# Designing a minibinder against an SRPBCC domain protein

The target is an SRPBCC domain-containing protein from Alphaproteobacteria, possibly a single domain of it. The binder is a 66-residue minibinder. Every structure and every verdict on binding here is computed, not measured.

Target sequence: MTTETTLRLERQISLSPEKCFVLWSDPARVADWWGPRDDTGKPFKAHSVDWDVEKGRRWRIGMTAPDGRVFWQEGEFLHIEESRELRFSFRWIDDGGARGPATTVTVKFEADGPGTRLIFIQSGFVDPETRDSHAGGWKECLDRLVLATQYSQEAAT

Starting binder: EKKFTKEEKELYRKALRLAAKRYKKNGKGKSKKKAKAKRFSGWMAYALIMMLKNKKDLEDFIKELQ

Co-folded model of the target and the binder:
Amino acid sequence: MTTETTLRLERQISLSPEKCFVLWSDPARVADWWGPRDDTGKPFKAHSVDWDVEKGRRWRIGMTAPDGRVFWQEGEFLHIEESRELRFSFRWIDDGGARGPATTVTVKFEADGPGTRLIFIQSGFVDPETRDSHAGGWKECLDRLVLATQYSQEAAT
Amino acid sequence: EKKFTKEEKELYRKALRLAAKRYKKNGKGKSKKKAKAKRFSGWMAYALIMMLKNKKDLEDFIKELQ
Repeated sequence: MTTETTLRLERQISLSPEKCFVLWSDPARVADWWGPRDDTGKPFKAHSVDWDVEKGRRWRIGMTAPDGRVFWQEGEFLHIEESRELRFSFRWIDDGGARGPATTVTVKFEADGPGTRLIFIQSGFVDPETRDSHAGGWKECLDRLVLATQYSQEAAT
Repeated sequence: EKKFTKEEKELYRKALRLAAKRYKKNGKGKSKKKAKAKRFSGWMAYALIMMLKNKKDLEDFIKELQ
């Protein structure tokens, strides 16, 4: 495992670690933010979200891009520490059903006062070019996640 | 099960690098002409490139990015 084939992103979130974890553990919440935006600002739509956070369970998400193309991703939950850490494998499925190379995603939820420091790590990329392409997409996904917390926070006020 | 040749792997990496360069623009400097200045999210670029099956498809995709 090297830093050349690992990506790391962080976000500061105004929700407790418990509430942030729900954004990742509840499939309805995952469906709201999972997927990047295209160059016009329109998001991918998660149209199929099979996401039951339990060690050893497989997950699968289907997304429709704004242009109508369909993309599939899947993996397996590897480690779950409630409100602290979620780790799962991640791969793409091509249009013929063949599985792309597996990577590992680790999400850590660190308390930061009343809020959370969200740490996102994806490791095991086959090369730096593949890592960079995923970093761009995850930045967009995490921006959508942060926006979702802001609306939730406003509603609670 | 189809594997890329060495040449195809190099084209694949080139396609990823070109897509990444277009992605990093943060959206300002929009293409002012109708050139297909597609600004791919990294996921979209990777997923599309992964579905390309041969040298010609890879070359055509690279041409569109340039």

The site on the target combines strand residues such as F44, M63, F71 and W92 with a helical stretch from P128 to C141. Around these run loops carrying P36, D39, D67 and D95. The binder meets the site with helix 1, helix 3 and the loop leading into helix 3. Each step mutates the reference, meaning the best design so far, and is compared with it.

## Helix 1 and the face of helix 3

Step 1 mutates R to H at position 13 in binder helix 1. R13 forms a salt bridge with target D127 and packs against E129. Modelling the histidine suggests essentially unchanged binding. H13 hydrogen-bonds to D127, which may be an adequate substitute for the charge pair. The starting design remains the reference.

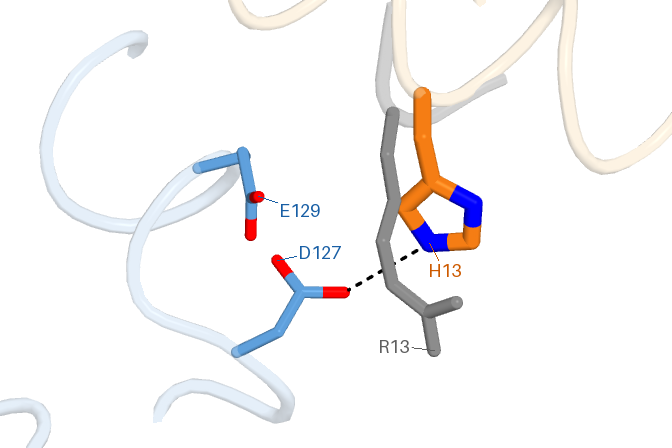
R to H at position 13 beside target D127 and E129, with the old side chain in gray, the new one in orange and target residues in blue. These views use one predicted model apiece and draw its polar contacts as dashes; the text counts only contacts that most of the models share.

Step 2 combines Y to M at position 12 in helix 1 with M to E at position 44 in helix 3. Y12 only grazes target T130, while M44 rests on target F44 and F71. Predicted binding under this pair is improved, and it becomes the reference. M12 has no consistent partner. E44 still lies on target F44 but brings its negative charge close to target D67. At the binder's N terminus, E1 gains a salt bridge with target R91, and K2 pairs with D94 and packs on A98. The local contacts do not explain the gain, so the newly engaged terminus may be responsible. Neither mutation can be credited alone.

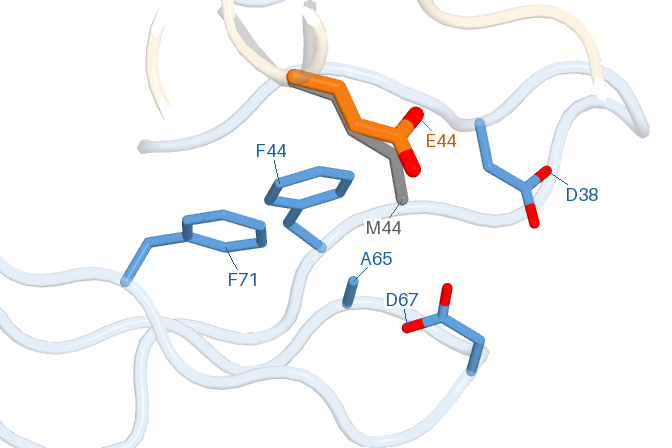
M to E at position 44, with target D38, F44, A65, D67 and F71.

Step 3 makes R to A at position 13 and A to S at position 47 in helix 3. In this reference, R13 touches target D127 and forms a salt bridge with E129, and A47 sits against target F71 and W92. In summary, the change is predicted to be neutral, and it is not kept. A13 retains only packing on E129, while S47 touches the same rings as alanine. Unless the two effects cancel, the charge at position 13 appears dispensable.

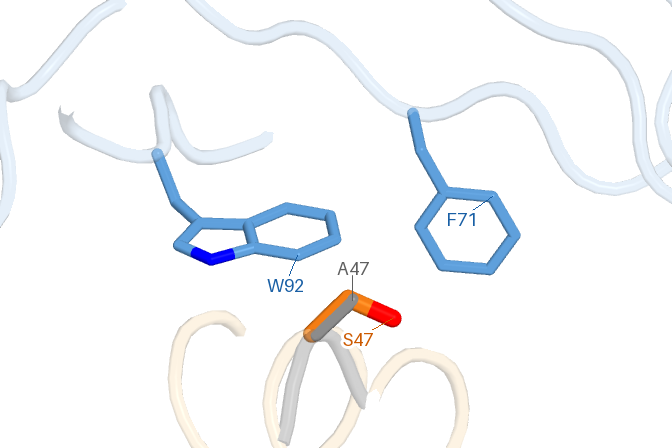
A to S at position 47, with target F71 and W92.

## The loop before helix 3 and the aromatic patch

Step 4 mutates S to N at position 41, in the binder loop just before helix 3. S41 makes only glancing contact with target P36, R37 and E140. This variant is predicted to bind the target far better, and it becomes the reference. N41 packs on P36 and hydrogen-bonds to the backbone of R37, and binder M51 picks up contact with target D94. Asparagine reaches farther than serine, and its amide probably fastens the binder loop to a target backbone that serine could not properly engage.

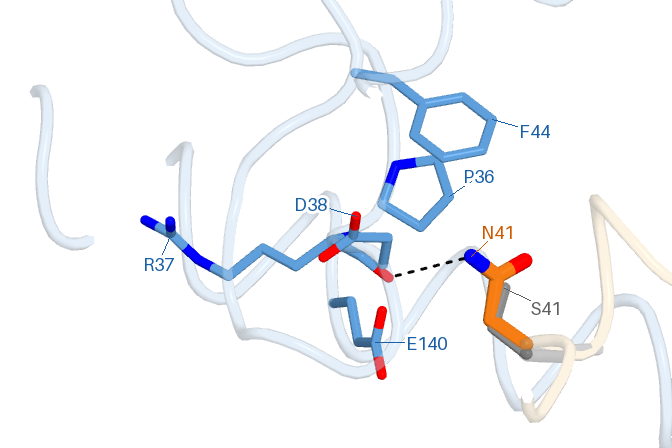
S to N at position 41, with target P36, R37, D38, F44 and E140.

Step 5 mutates A to V at position 47, where alanine lies against target F71 and W92. The prediction for valine is about the same binding, so the reference stands. V47 touches the same rings and finds no new partner. Elsewhere, binder R13 gains a salt bridge with target E129 while binder K2 loses its hold on target D94, A98 and R99. A little extra bulk seems to fit here without adding anything.

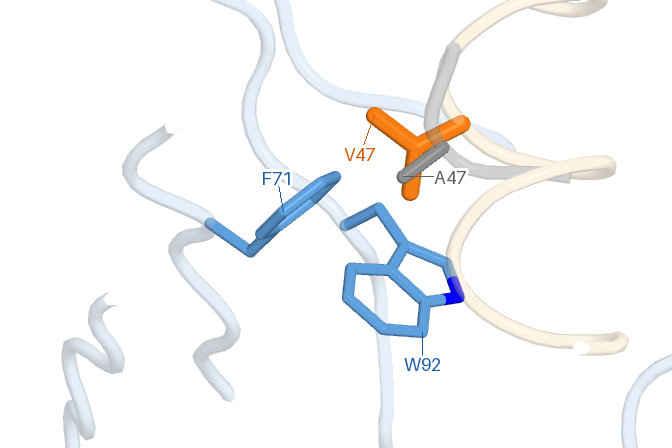
A to V at position 47, with target F71 and W92.

Step 6 pairs W to Y at position 43 with A to Q at position 47. Binder W43, near the start of helix 3, fills a pocket lined by target W34, P36, M63, Q73, W92, H134, G137, W138 and C141. A47 touches target F71 and W92. Computed binding is severely impaired, and both mutations are dropped. Y43 no longer reaches W34, Q73, W138 or C141. Q47 keeps the ring contacts and adds a hydrogen bond to the backbone of target I93, while binder M50 loses target W92. An underfilled pocket is a plausible cause, though the glutamine may share the blame.

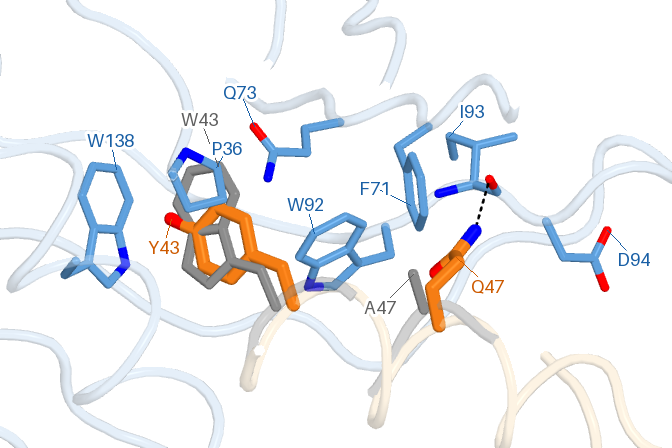
W to Y at position 43 and A to Q at position 47, with target P36, F71, Q73, W92, I93, D94 and W138.

Step 7 makes A to F at position 47 and M to S at position 51, one helical turn apart. A47 contacts target F71 and W92, and M51 contacts target F71 and D94. The predicted result is an improvement, and this design becomes the reference. F47 keeps both aromatic partners and extends to target D94 and D95, while S51 hydrogen-bonds to the backbone of D95. The mutations may be complementary, with the small serine freeing room for a ring that covers more of the target.

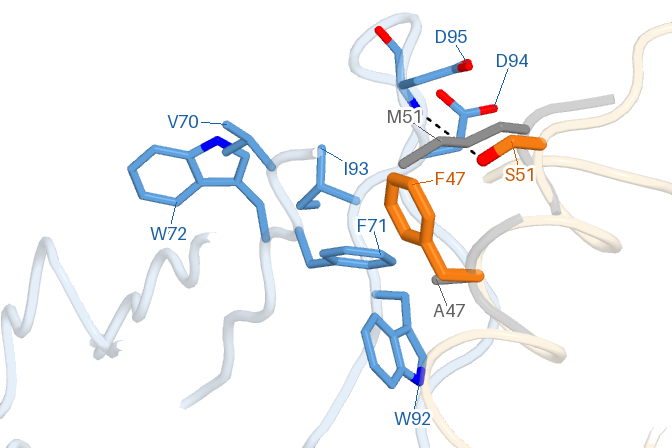
A to F at position 47 and M to S at position 51, with target F71, W92, D94, D95 and their neighbors.

Step 8 mutates F to L at position 47, where the ring spans target F71, W92, D94 and D95. The leucine variant is expected to bind far worse and is set aside. L47 holds F71 and W92 but falls short of the two aspartates. Binder E1 and K2 also lose their salt bridges to target R91 and D94. With serine at position 51, hydrophobicity alone is apparently insufficient, and the reach and flat face of phenylalanine seem to matter.

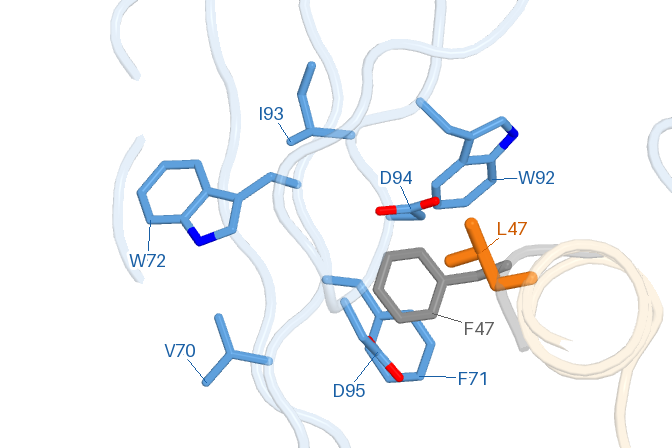
F to L at position 47, with target F71, W92, D94, D95 and their neighbors.

## The acidic rim and the binder's N terminus

Step 9 mutates R to F at position 13. R13 packs against target D127 and E129 and forms a salt bridge with the latter. The calculation suggests poorer binding, so arginine stays. F13 touches both acids without pairing with either, and binder M50 loses contact with target D94. Since histidine and alanine were tolerated in earlier backgrounds, the missing salt bridge is an unlikely explanation by itself. A bulky nonpolar ring may simply be a poor neighbor for carboxylates that prefer water.

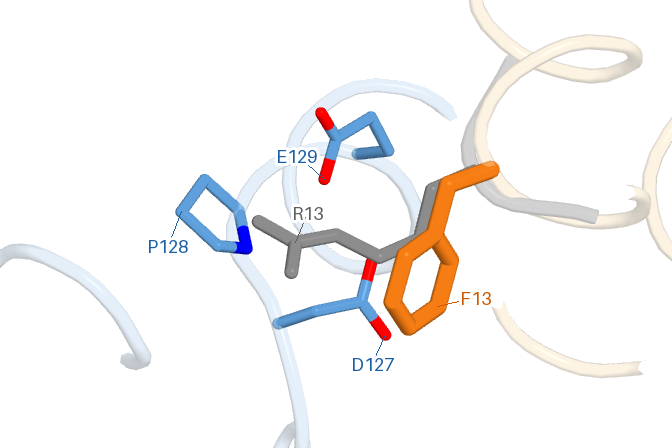
R to F at position 13, with target D127, P128 and E129.

Step 10 combines F to D at position 47 with S to A at position 51. F47 covers target F71, W92, D94 and D95, and S51 bonds to the D95 backbone. Modelled binding is greatly impaired, and the reference is retained. D47 forms a salt bridge with target R69 and still touches F71 and W92, but A51 has no stable contact. The new ion pair probably cannot repay the cost of putting a charge against aromatic rings and releasing the D95 loop, although the two mutations cannot be weighed separately.

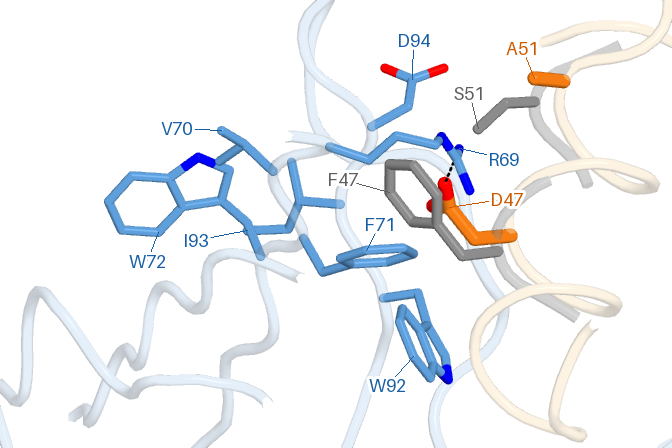
F to D at position 47 and S to A at position 51, with target R69, F71, W92, D94 and their neighbors.

Step 11 makes E to M at position 1 and W to P at position 43. E1 pairs with target R91 and lies on G100 and P101, while W43 occupies the pocket between target P36, W92 and W138. The prediction amounts to a major setback, and neither mutation is kept. The complex cannot be modelled with confidence, so there are no new contacts to interpret. Proline would be expected to leave the pocket largely empty and could alter the start of helix 3, but the effect of M1 is unresolved.

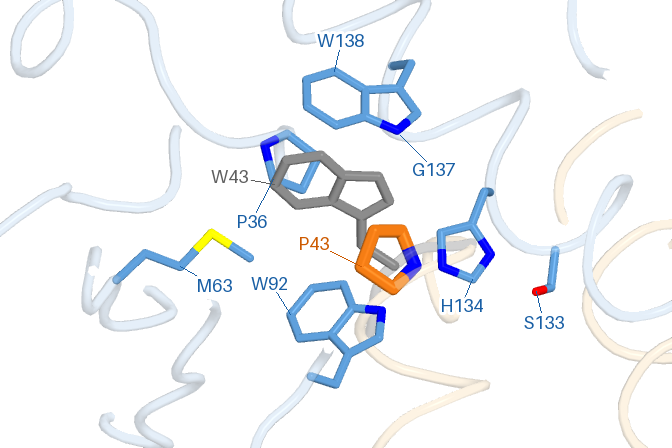
W to P at position 43, with target P36, M63, W92, S133, H134, G137 and W138.

Step 12 mutates S to Y at position 51, where serine hydrogen-bonds to the backbone of target D95. This variant is predicted to bind much more weakly and is discarded. Y51 packs on target D94 and D95 and makes its own hydrogen bond to D95, but the backbone bond is gone. Binder E1 loses target R91 and G100, and binder K2 loses A98. With F47 already nearby, another large ring may crowd this edge and displace the binder's N terminus.

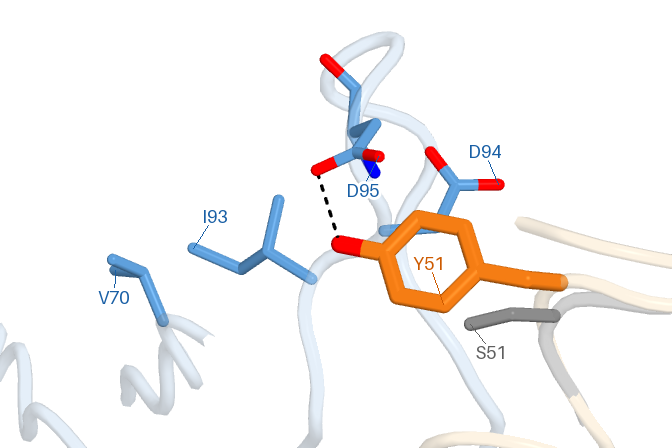
S to Y at position 51, with target V70, I93, D94 and D95.

Step 13 pairs E to Y at position 1 with R to Q at position 39, in the loop before helix 3. E1 has its salt bridge to target R91 and packs on G100 and P101. Binder R39 rests on target D39 and bonds to it through its own backbone. Modelling points to poorer binding, and the reference holds. Q39 preserves those contacts. Y1 keeps the packing but lacks the salt bridge, and binder K2 lets go of target D94, A98 and R99. A loosened terminus is a reasonable explanation, though removing a positive charge beside target D39 could also contribute.

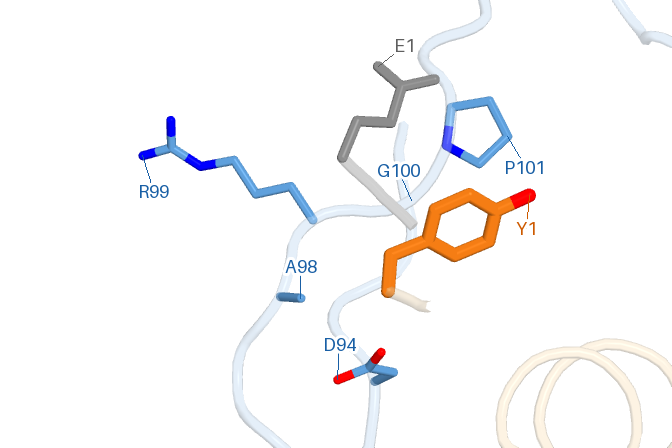
E to Y at position 1, with the old binder laid onto the new pose, beside target D94, A98, R99, G100 and P101.

## Along the target helix

Step 14 makes L to Y at position 16 in helix 1 and S to K at position 51. L16 lies on target E129 and T130, and S51 bonds to the backbone of target D95. Predicted binding is sharply impaired, so the pair is not carried forward. Y16 has the same partners as leucine. K51 packs on target D94 without forming a salt bridge, and the D95 bond disappears, as do binder E1's contacts with target R91, G100 and P101. The resemblance to step 12 suggests crowding at position 51, but Y16 is not tested alone.

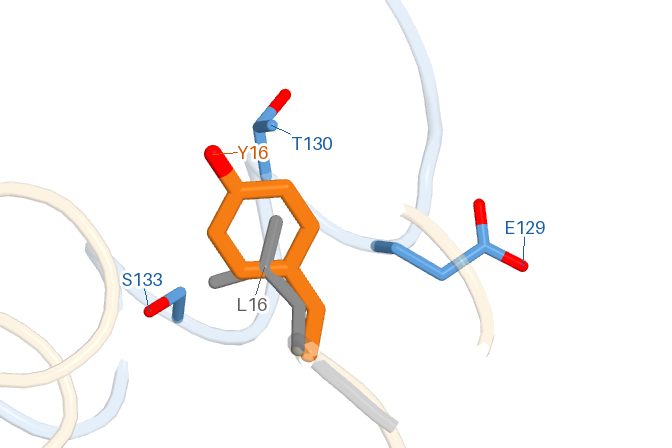
L to Y at position 16, with target E129, T130 and S133.

Step 15 mutates W to T at position 43, where the indole reaches from target P36 and W92 to H134, G137, W138 and C141. The computed outcome is a setback, and tryptophan stays. T43 touches only P36 and W92. Binder Y23, N41 and G42 also lose contacts with target E140, P36 and S133, respectively. This single mutation supports the idea that tryptophan both fills the pocket and steadies the interface around it.

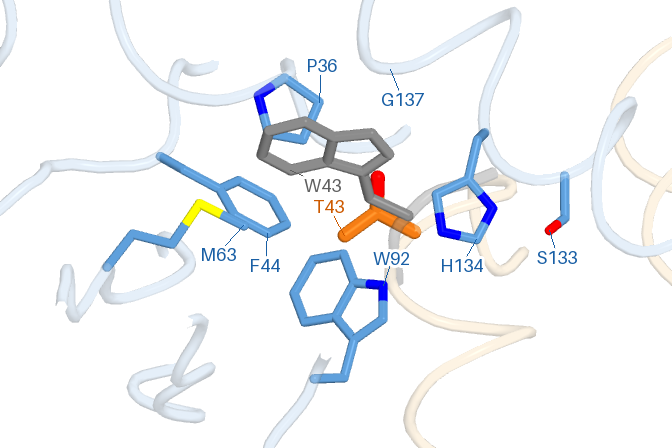
W to T at position 43, with target P36, F44, M63, W92, S133, H134 and G137.

Step 16 combines N to L at position 41 with G to Y at position 42, at the start of helix 3. N41 engages target P36 and the R37 backbone, and the backbone of G42 bonds to target S133. The variant is predicted to bind far worse and is not kept. L41 now lies on target D38 and D39, and Y42 on target D132 and S133, with both hydrogen bonds gone. Binder Y23, K38 and R39 lose polar contacts too. Leucine cannot replace the amide's bond, and tyrosine may push the binder away from the target helix, so either could be responsible.

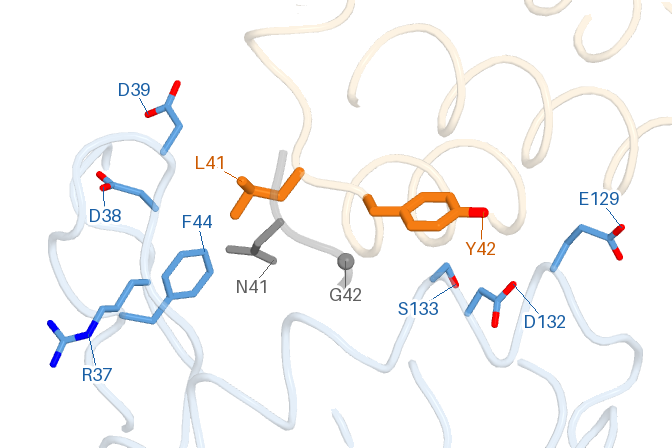
N to L at position 41 and G to Y at position 42, with target R37, D38, D39, D132, S133 and nearby residues.

## The resulting design

The best design is the reference from step 7. It carries Y to M at position 12, S to N at position 41, M to E at position 44, A to F at position 47 and M to S at position 51. Its interface is modelled with confidence, and it is predicted to bind far better than the starting design.

Final binder: EKKFTKEEKELMRKALRLAAKRYKKNGKGKSKKKAKAKRFNGWEAYFLIMSLKNKKDLEDFIKELQ

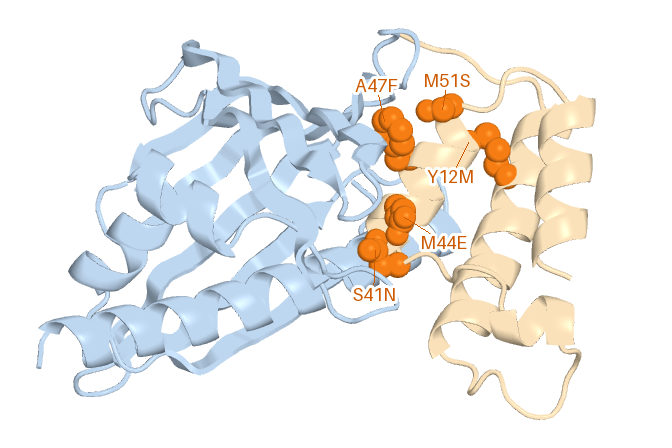
The whole final complex, with the target in pale blue, the binder in pale orange and side chains that differ from the start as orange spheres.

## What this target wants

The predictions favor an interface built on binder helix 3 and the loop entering it. They favor tryptophan at position 43 to fill the pocket around target P36, W92 and W138, and asparagine at position 41 to bond with the target's R37 backbone. Phenylalanine at position 47, across target F71 and W92 and out to D94 and D95, does best alongside a small hydrogen-bonding serine at position 51. Binder Y46 and M50 add packing on target W92, though neither is varied here.

At the rim, the models tend to favor keeping binder E1 and K2 paired with target R91 and D94, although no step isolates their contribution. Position 13 tolerates arginine, histidine or alanine beside target D127 and E129, but phenylalanine is disfavored. The predictions also argue against shrinking W43, replacing F47 with leucine, or putting a large side chain at position 51 next to F47. On evidence from paired mutations only, they caution against an acid at position 47 and against bulky, largely nonpolar residues at positions 41 and 42.